The target is the anti-sigma factor antagonist.

Target sequence: MGSLTDPHDACQVVRATGELDLTTVPHFAHELRTVRDRPRPPRLVVDLSAVSFMDGSALDPLCAAWDDCRHHGGWARVVYTRRSVGIVFRAARLGELFPQYLTVMDARRGHVADAPPPEDQGAPCGGSA

Starting binder sequence: SDAEFDAALEATEEAVERIDDPKEVLAYLKAQGYFQQGSDEDHLQFIRTVQQAVRMYLRRKNR

All structures and binding outcomes described here are computed, not measured.

## Candidate 1: E13A and M56R

The starting binder is the current lead, and its placement on the target is too uncertain to assign contacts to its Glu13 (helix 1) or Met56 (helix 3). What binding outcome do you expect from E13A with M56R?

Binding is likely comparable. The pair removes a negative charge and adds a positive one, but the placement stays unresolved. Neither replacement is kept.

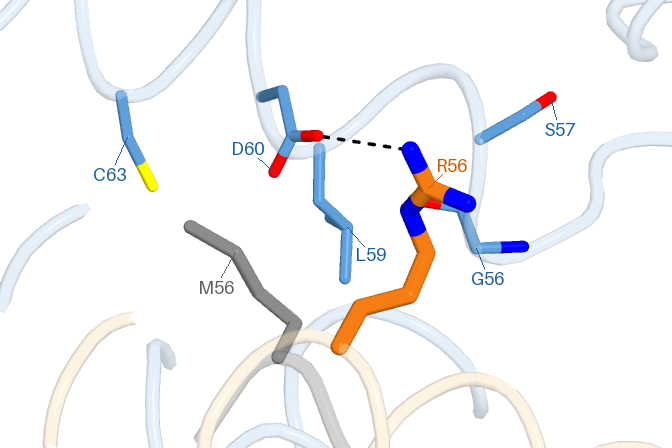
M56R is shown near target Gly56, Leu59, Asp60 and Cys63, with the old side chain gray, the new one orange and target residues blue. Dashes in these pictures mark polar contacts in a single prediction; the text follows the consensus of the predictions, so the two can differ.

## Candidate 2: F5E

Binder Phe5, in helix 1, has no reliably modelled partners. Does F5E, which trades its aromatic ring for an acid, reduce affinity for the target?

No, predicted affinity seems steady. This candidate also lacks a dependable binding mode, so the tie says little about what the position prefers. Phe5 stays.

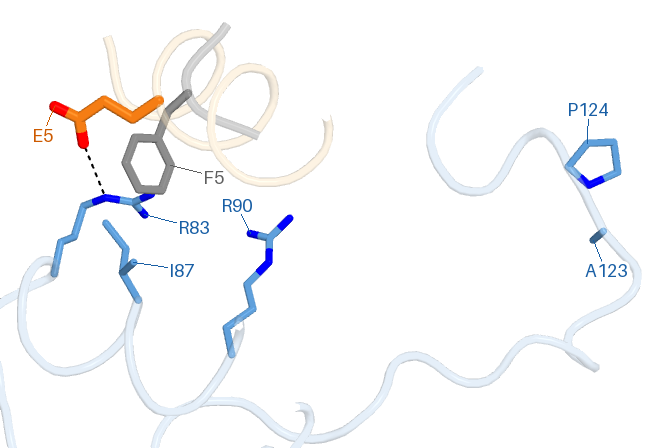
F5E is shown with target Arg83, Ile87 and Arg90.

## Candidate 3: D2E

Binder Asp2 sits at the start of helix 1, with its contacts undetermined. Would you expect D2E to help the binder engage the target?

No, modelled engagement seems unaffected. Glutamate carries the same charge on a side chain one carbon longer, perhaps too modest a change to matter while the binder has no settled position. Asp2 is retained.

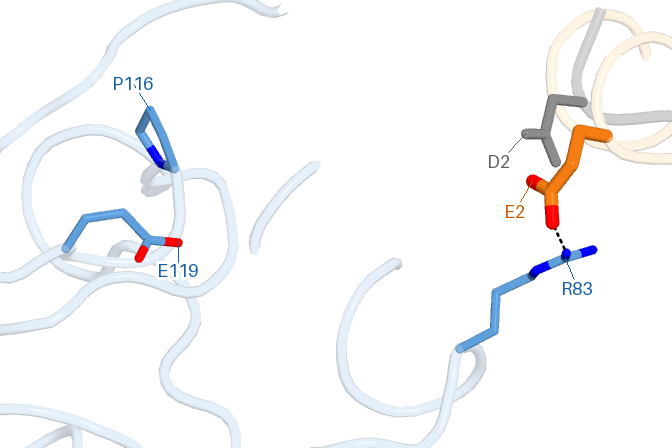
D2E is shown with target Arg83, Pro116 and Glu119.

## Candidate 4: T49Y

T49Y puts a large aromatic side chain in place of binder Thr49, a helix 3 residue whose target neighbors are uncertain. Is this candidate better, worse or the same as the current lead?

It is predicted to bind worse, so Thr49 stays. Tyrosine may be too bulky here, although there is no trustworthy complex in which to check for crowding.

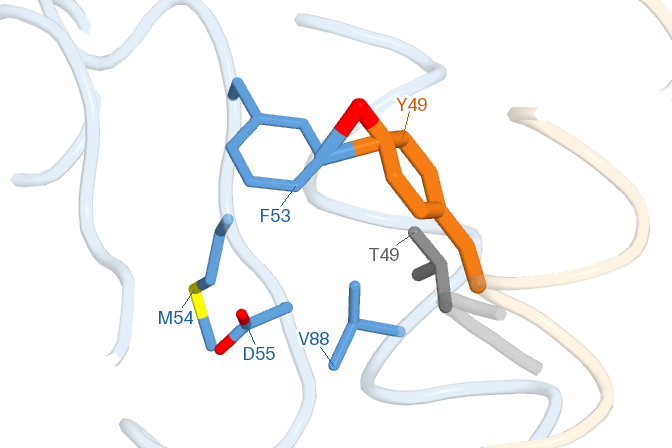
T49Y is shown with target Phe53, Met54, Asp55 and Val88.

## Candidate 5: Q36Y

Binder Gln36 lies in a loop and cannot be paired with any target residue. How do you expect Q36Y to compare with the current lead?

It is likely to bind about as well. Tyrosine offers a broad ring for packing, yet no clear docking arrangement emerges, and the replacement is dropped.

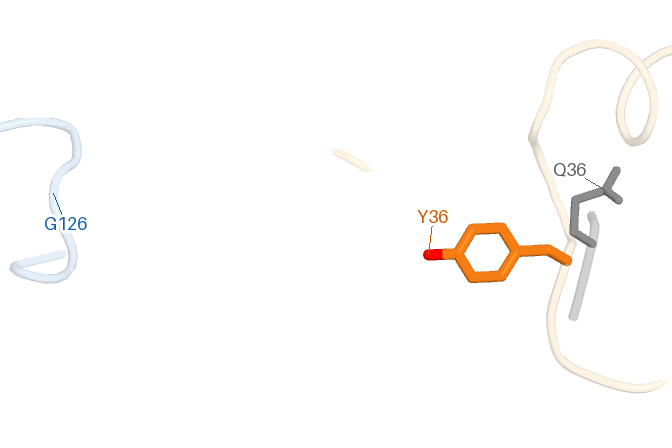
Q36Y is shown with target Gly126.

## Candidate 6: L9Q and E13W

Binder Leu9 and Glu13 lie about a turn apart on helix 1, both without established contacts. Does combining L9Q with E13W reduce affinity?

No, computed affinity seems unchanged. Contacts can be read for this candidate: binder Gln9 hydrogen-bonds to the backbone of target Arg90 and Ala91 and rests against Ala91, while binder Trp13 lies against target Ala92. Plausible contacts evidently need not bring a predicted gain, and neither replacement is kept.

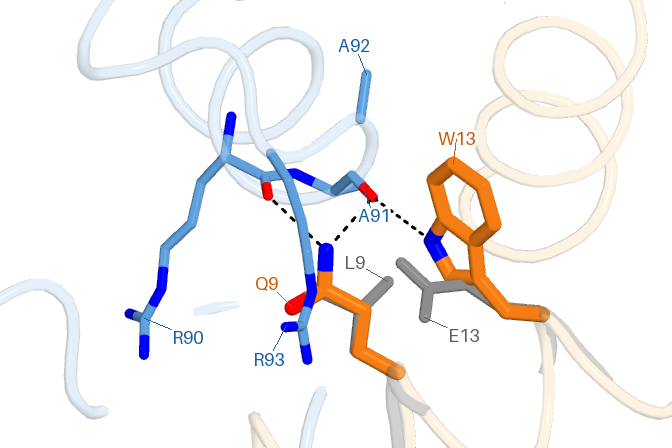
L9Q and E13W are shown with target Arg90, Ala91, Ala92 and Arg93, with the old binder superimposed on the new pose.

## Candidate 7: G33H and Q45M

Neither binder Gly33, in a loop, nor Gln45, in helix 3, can be placed reliably against the target. Would you expect G33H with Q45M to help engagement?

No, predicted engagement is much the same. Histidine restricts the backbone more than glycine does, and methionine is less polar than glutamine, but the binding mode remains unclear. The current lead stands.

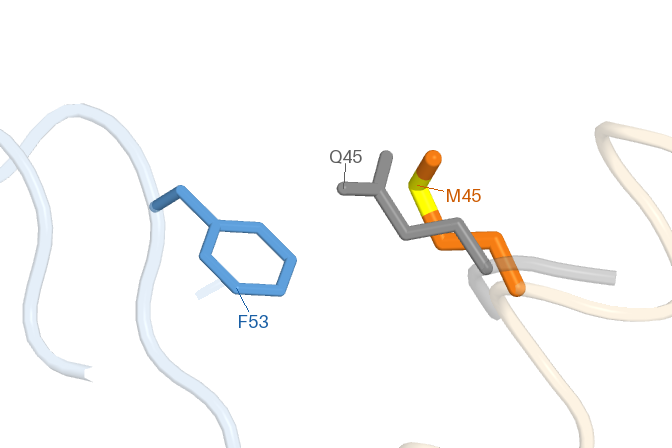
Q45M is shown with target Phe53.

## Candidate 8: A53W

Binder Ala53 is a small helix 3 residue whose partners are unresolved. Does A53W make binding better, worse or the same?

The prediction is worse, and Ala53 stays. The position may lack room for tryptophan's fused rings, an inference from size alone because the candidate has no well-defined placement.

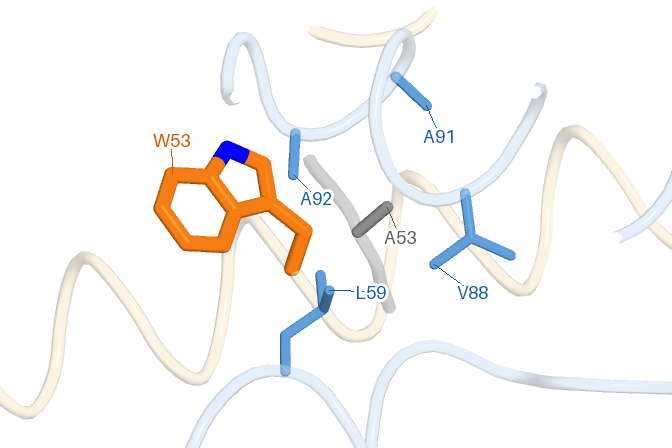
A53W is shown with target Leu59, Val88, Ala91 and Ala92.

## Candidate 9: E13F

E13F replaces binder Glu13 in helix 1, still without assignable contacts, with a nonpolar ring. What is the expected effect on binding?

Binding is likely impaired relative to the current lead, so Glu13 stays. No reliable contacts explain this. Neither lost charge nor added bulk is a sufficient account, since alanine and tryptophan here, each paired with another replacement, leave the prediction level.

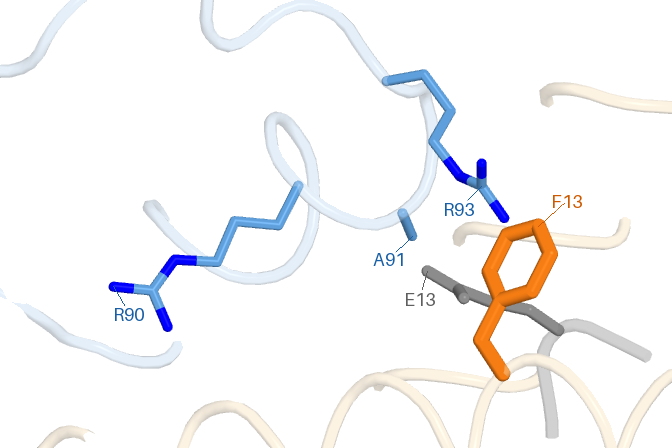
E13F is shown with target Arg90, Ala91 and Arg93.

## Candidate 10: Q36H

Q36H gives the binder's loop a polar ring in place of Gln36, which has no known partner. Does it reduce affinity?

No, modelled affinity seems to hold, and the binder's position is still ambiguous. With histidine and tyrosine both making little difference, this site appears to have little influence on the current lead. Gln36 remains.

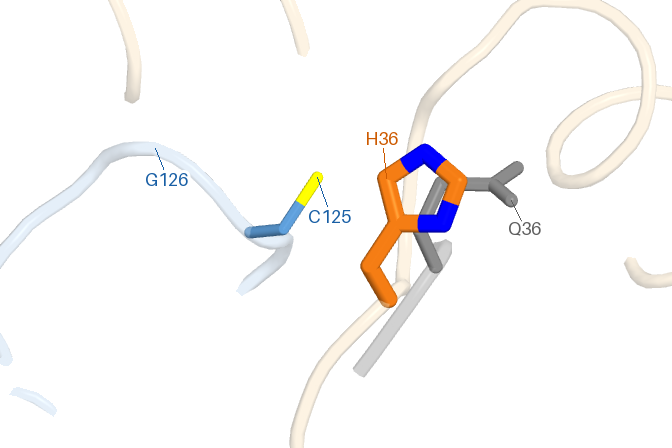
Q36H is shown with target Cys125 and Gly126.

## Candidate 11: M56F

Binder Met56, in helix 3, is flexible and nonpolar, with no contacts that can be trusted. Would you expect M56F to help the binder engage the target?

Yes, it is predicted to help greatly, and this candidate becomes the current lead. The binder now takes a defined position, with its Phe56 pressed against Leu59, Asp60 and Cys63 on a target helix. A flat, rigid ring probably fits this patch better than flexible methionine or the charged arginine of candidate 1.

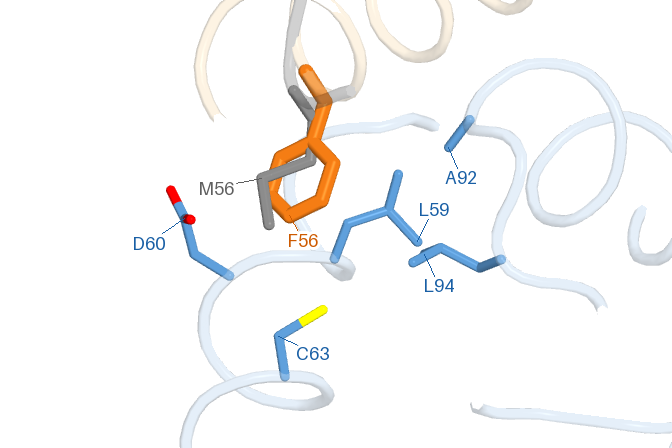
M56F is shown with target Leu59, Asp60, Cys63, Ala92 and Leu94.

## Candidate 12: V50H

In the current lead, which now carries M56F, Val50 of helix 3 only grazes target Ile87 and Ala91. Is the V50H candidate better, worse or the same?

It is predicted to be far worse, and the binder no longer docks in a dependable way. A larger, more polar histidine may fit poorly beside these nonpolar target residues, or may disturb the binder's own helix packing. Light contact does not make a position free to change. Val50 stays.

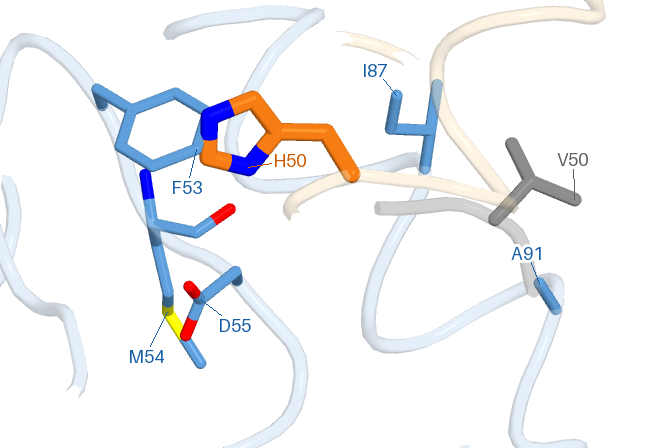
V50H is shown with target Phe53, Ile87 and Ala91, with the candidate superimposed on the earlier design's pose.

## Candidate 13: F5D and F56L

Binder Phe5 in helix 1 rests against target Arg83 and Ile87, while binder Phe56 in helix 3 meets target Leu59, Asp60 and Cys63. What outcome do you expect from F5D with F56L?

Binding is predicted to be severely impaired, and the defined placement is lost. Aspartate is a poor partner for isoleucine, and leucine offers less surface than phenylalanine, so either replacement could be responsible. Their effects cannot be separated here, and both phenylalanines are retained.

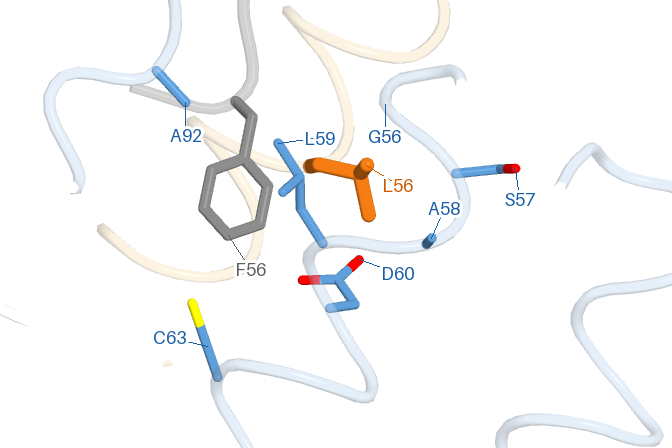
F56L is shown with target Leu59, Asp60 and Cys63, with the candidate overlaid on the earlier design's pose.

## Candidate 14: L9F

Binder Leu9, in helix 1, sits against target Ile87 and Arg90. Does L9F reduce affinity for the target?

No, predicted affinity seems steady. Binder Phe9 keeps those partners and also reaches target Ala91, while the salt bridge to target Arg90 passes from binder Glu13 to Glu10. The ring seems to be accommodated by rearranging contacts without a net gain. The current lead is unchanged.

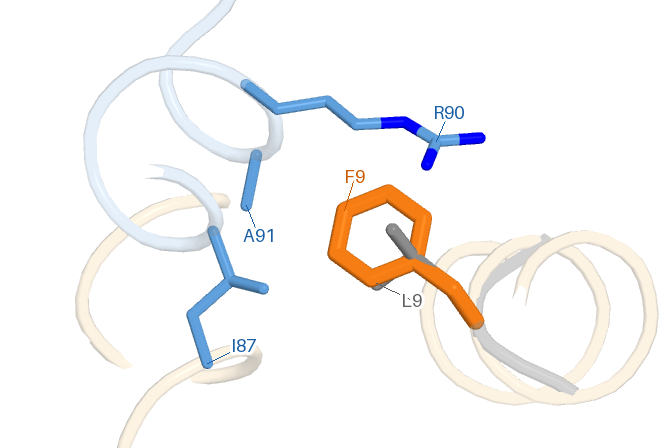
L9F is shown with target Ile87, Arg90 and Ala91, with the old binder overlaid on the new pose.

## Candidate 15: L9F and T49V

Binder Thr49, in helix 3, only brushes target Phe53, Met54, Asp55, Ile87 and Val88, while binder Leu9 contacts target Ile87 and Arg90. Would you expect L9F with T49V to help engagement?

Yes, the pair is predicted to help, and both replacements join M56F in the current lead. Binder Val49 settles against target Phe53 and Asp55. Binder Phe9 again meets target Ile87, Arg90 and Ala91, and binder Glu10 again takes over the Arg90 salt bridge from Glu13.

Since L9F alone changes little, T49V probably supplies the gain, though it may depend on Phe9. Valine resembles threonine with a methyl in place of the hydroxyl, which may suit the target's Phe53 ring while avoiding tyrosine's bulk.

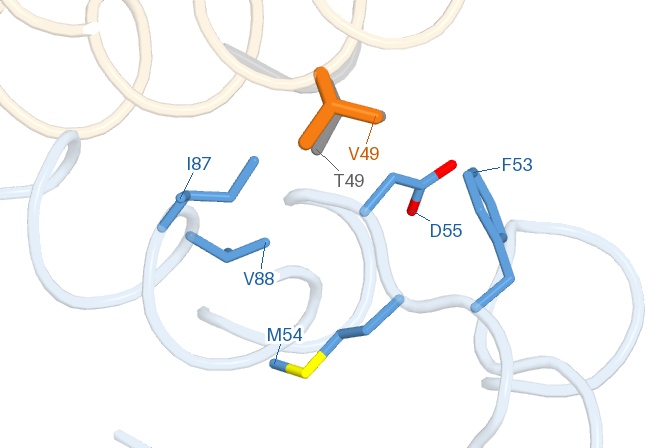
T49V is shown with target Phe53, Met54, Asp55, Ile87 and Val88.

## Candidate 16: D6N

Binder Asp6, in helix 1, forms a salt bridge with target Arg90. Is the D6N candidate better, worse or the same as the current lead?

Its predicted binding is about the same. Binder Asn6 hydrogen-bonds to the same arginine, so a neutral polar partner seems adequate, perhaps because binder Glu10 still supplies a nearby negative charge. Asp6 is kept.

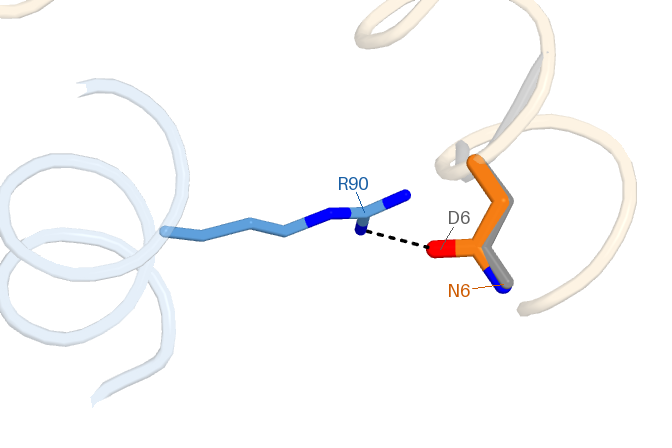
D6N is shown with target Arg90, with the old binder superimposed on the new pose.

## Candidate 17: E13S

In the current lead, Glu13 of helix 1 forms a salt bridge with target Arg93. Does E13S reduce affinity?

No, computed affinity seems steady. Binder Ser13 makes no lasting contact with the target, while binder Val54 gains contact with target Ala91. That packing may offset the loss, or the salt bridge may contribute little, as is common for those exposed to water. Glu13 stays.

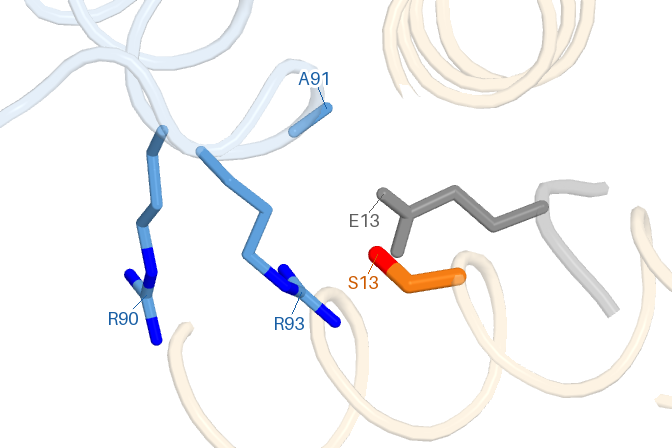
E13S is shown with target Arg90, Ala91 and Arg93.

## What the predictions favor

The best design overall is candidate 15, which carries L9F, T49V and M56F. It has a confidently modelled interface and is predicted to bind far better than the starting binder.

Final binder sequence: SDAEFDAAFEATEEAVERIDDPKEVLAYLKAQGYFQQGSDEDHLQFIRVVQQAVRFYLRRKNR

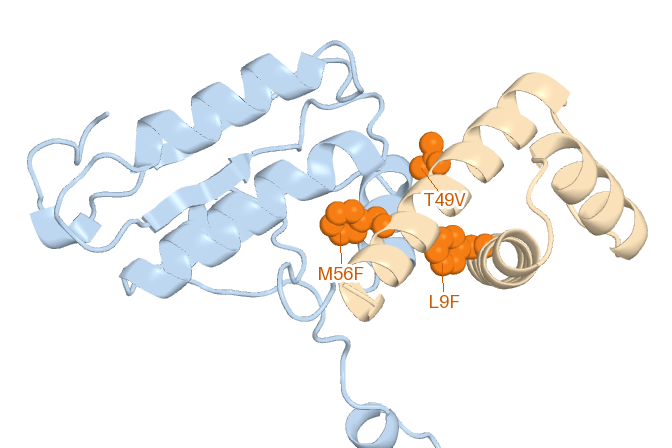
The whole final complex is shown with the target pale blue, the binder pale orange and the side chains that differ from the start as orange spheres.

The predictions favor closely fitted nonpolar side chains on binder helix 3. The strongest preference is for phenylalanine at position 56, against target Leu59, Asp60 and Cys63. Next comes a compact valine at 49, against target Phe53 and Asp55. Small residues suit positions 50 and 53, with binder Ala53 fitting against target Val88, Ala91 and Ala92.

Other helix 3 residues extend this surface, though none is varied on its own. Binder Gln45 meets target Phe53, binder Phe46 meets target Ile87, and binder Gln52 hydrogen-bonds to the backbone of target Gly56. Farther along, binder Tyr57 lies against target Ala92 and Arg93, and binder Arg60 against target Cys63.

On helix 1, the favored design covers target Ile87 and nearby arginines with Phe5 and Phe9, although leucine at 9 does about as well in the direct comparison. Acidic residues border this patch: binder Asp2 pairs with target Arg83, Asp6 and Glu10 with target Arg90, and Glu13 with target Arg93. In this design, the charge at either 6 or 13 can be given up at little predicted cost.

The predictions argue against tyrosine at binder position 49, histidine at 50, tryptophan at 53, phenylalanine at 13, and losing the rings at 5 and 56 together. They favor an aromatic anchor at 56, with compact nonpolar side chains at 49, 50 and 53.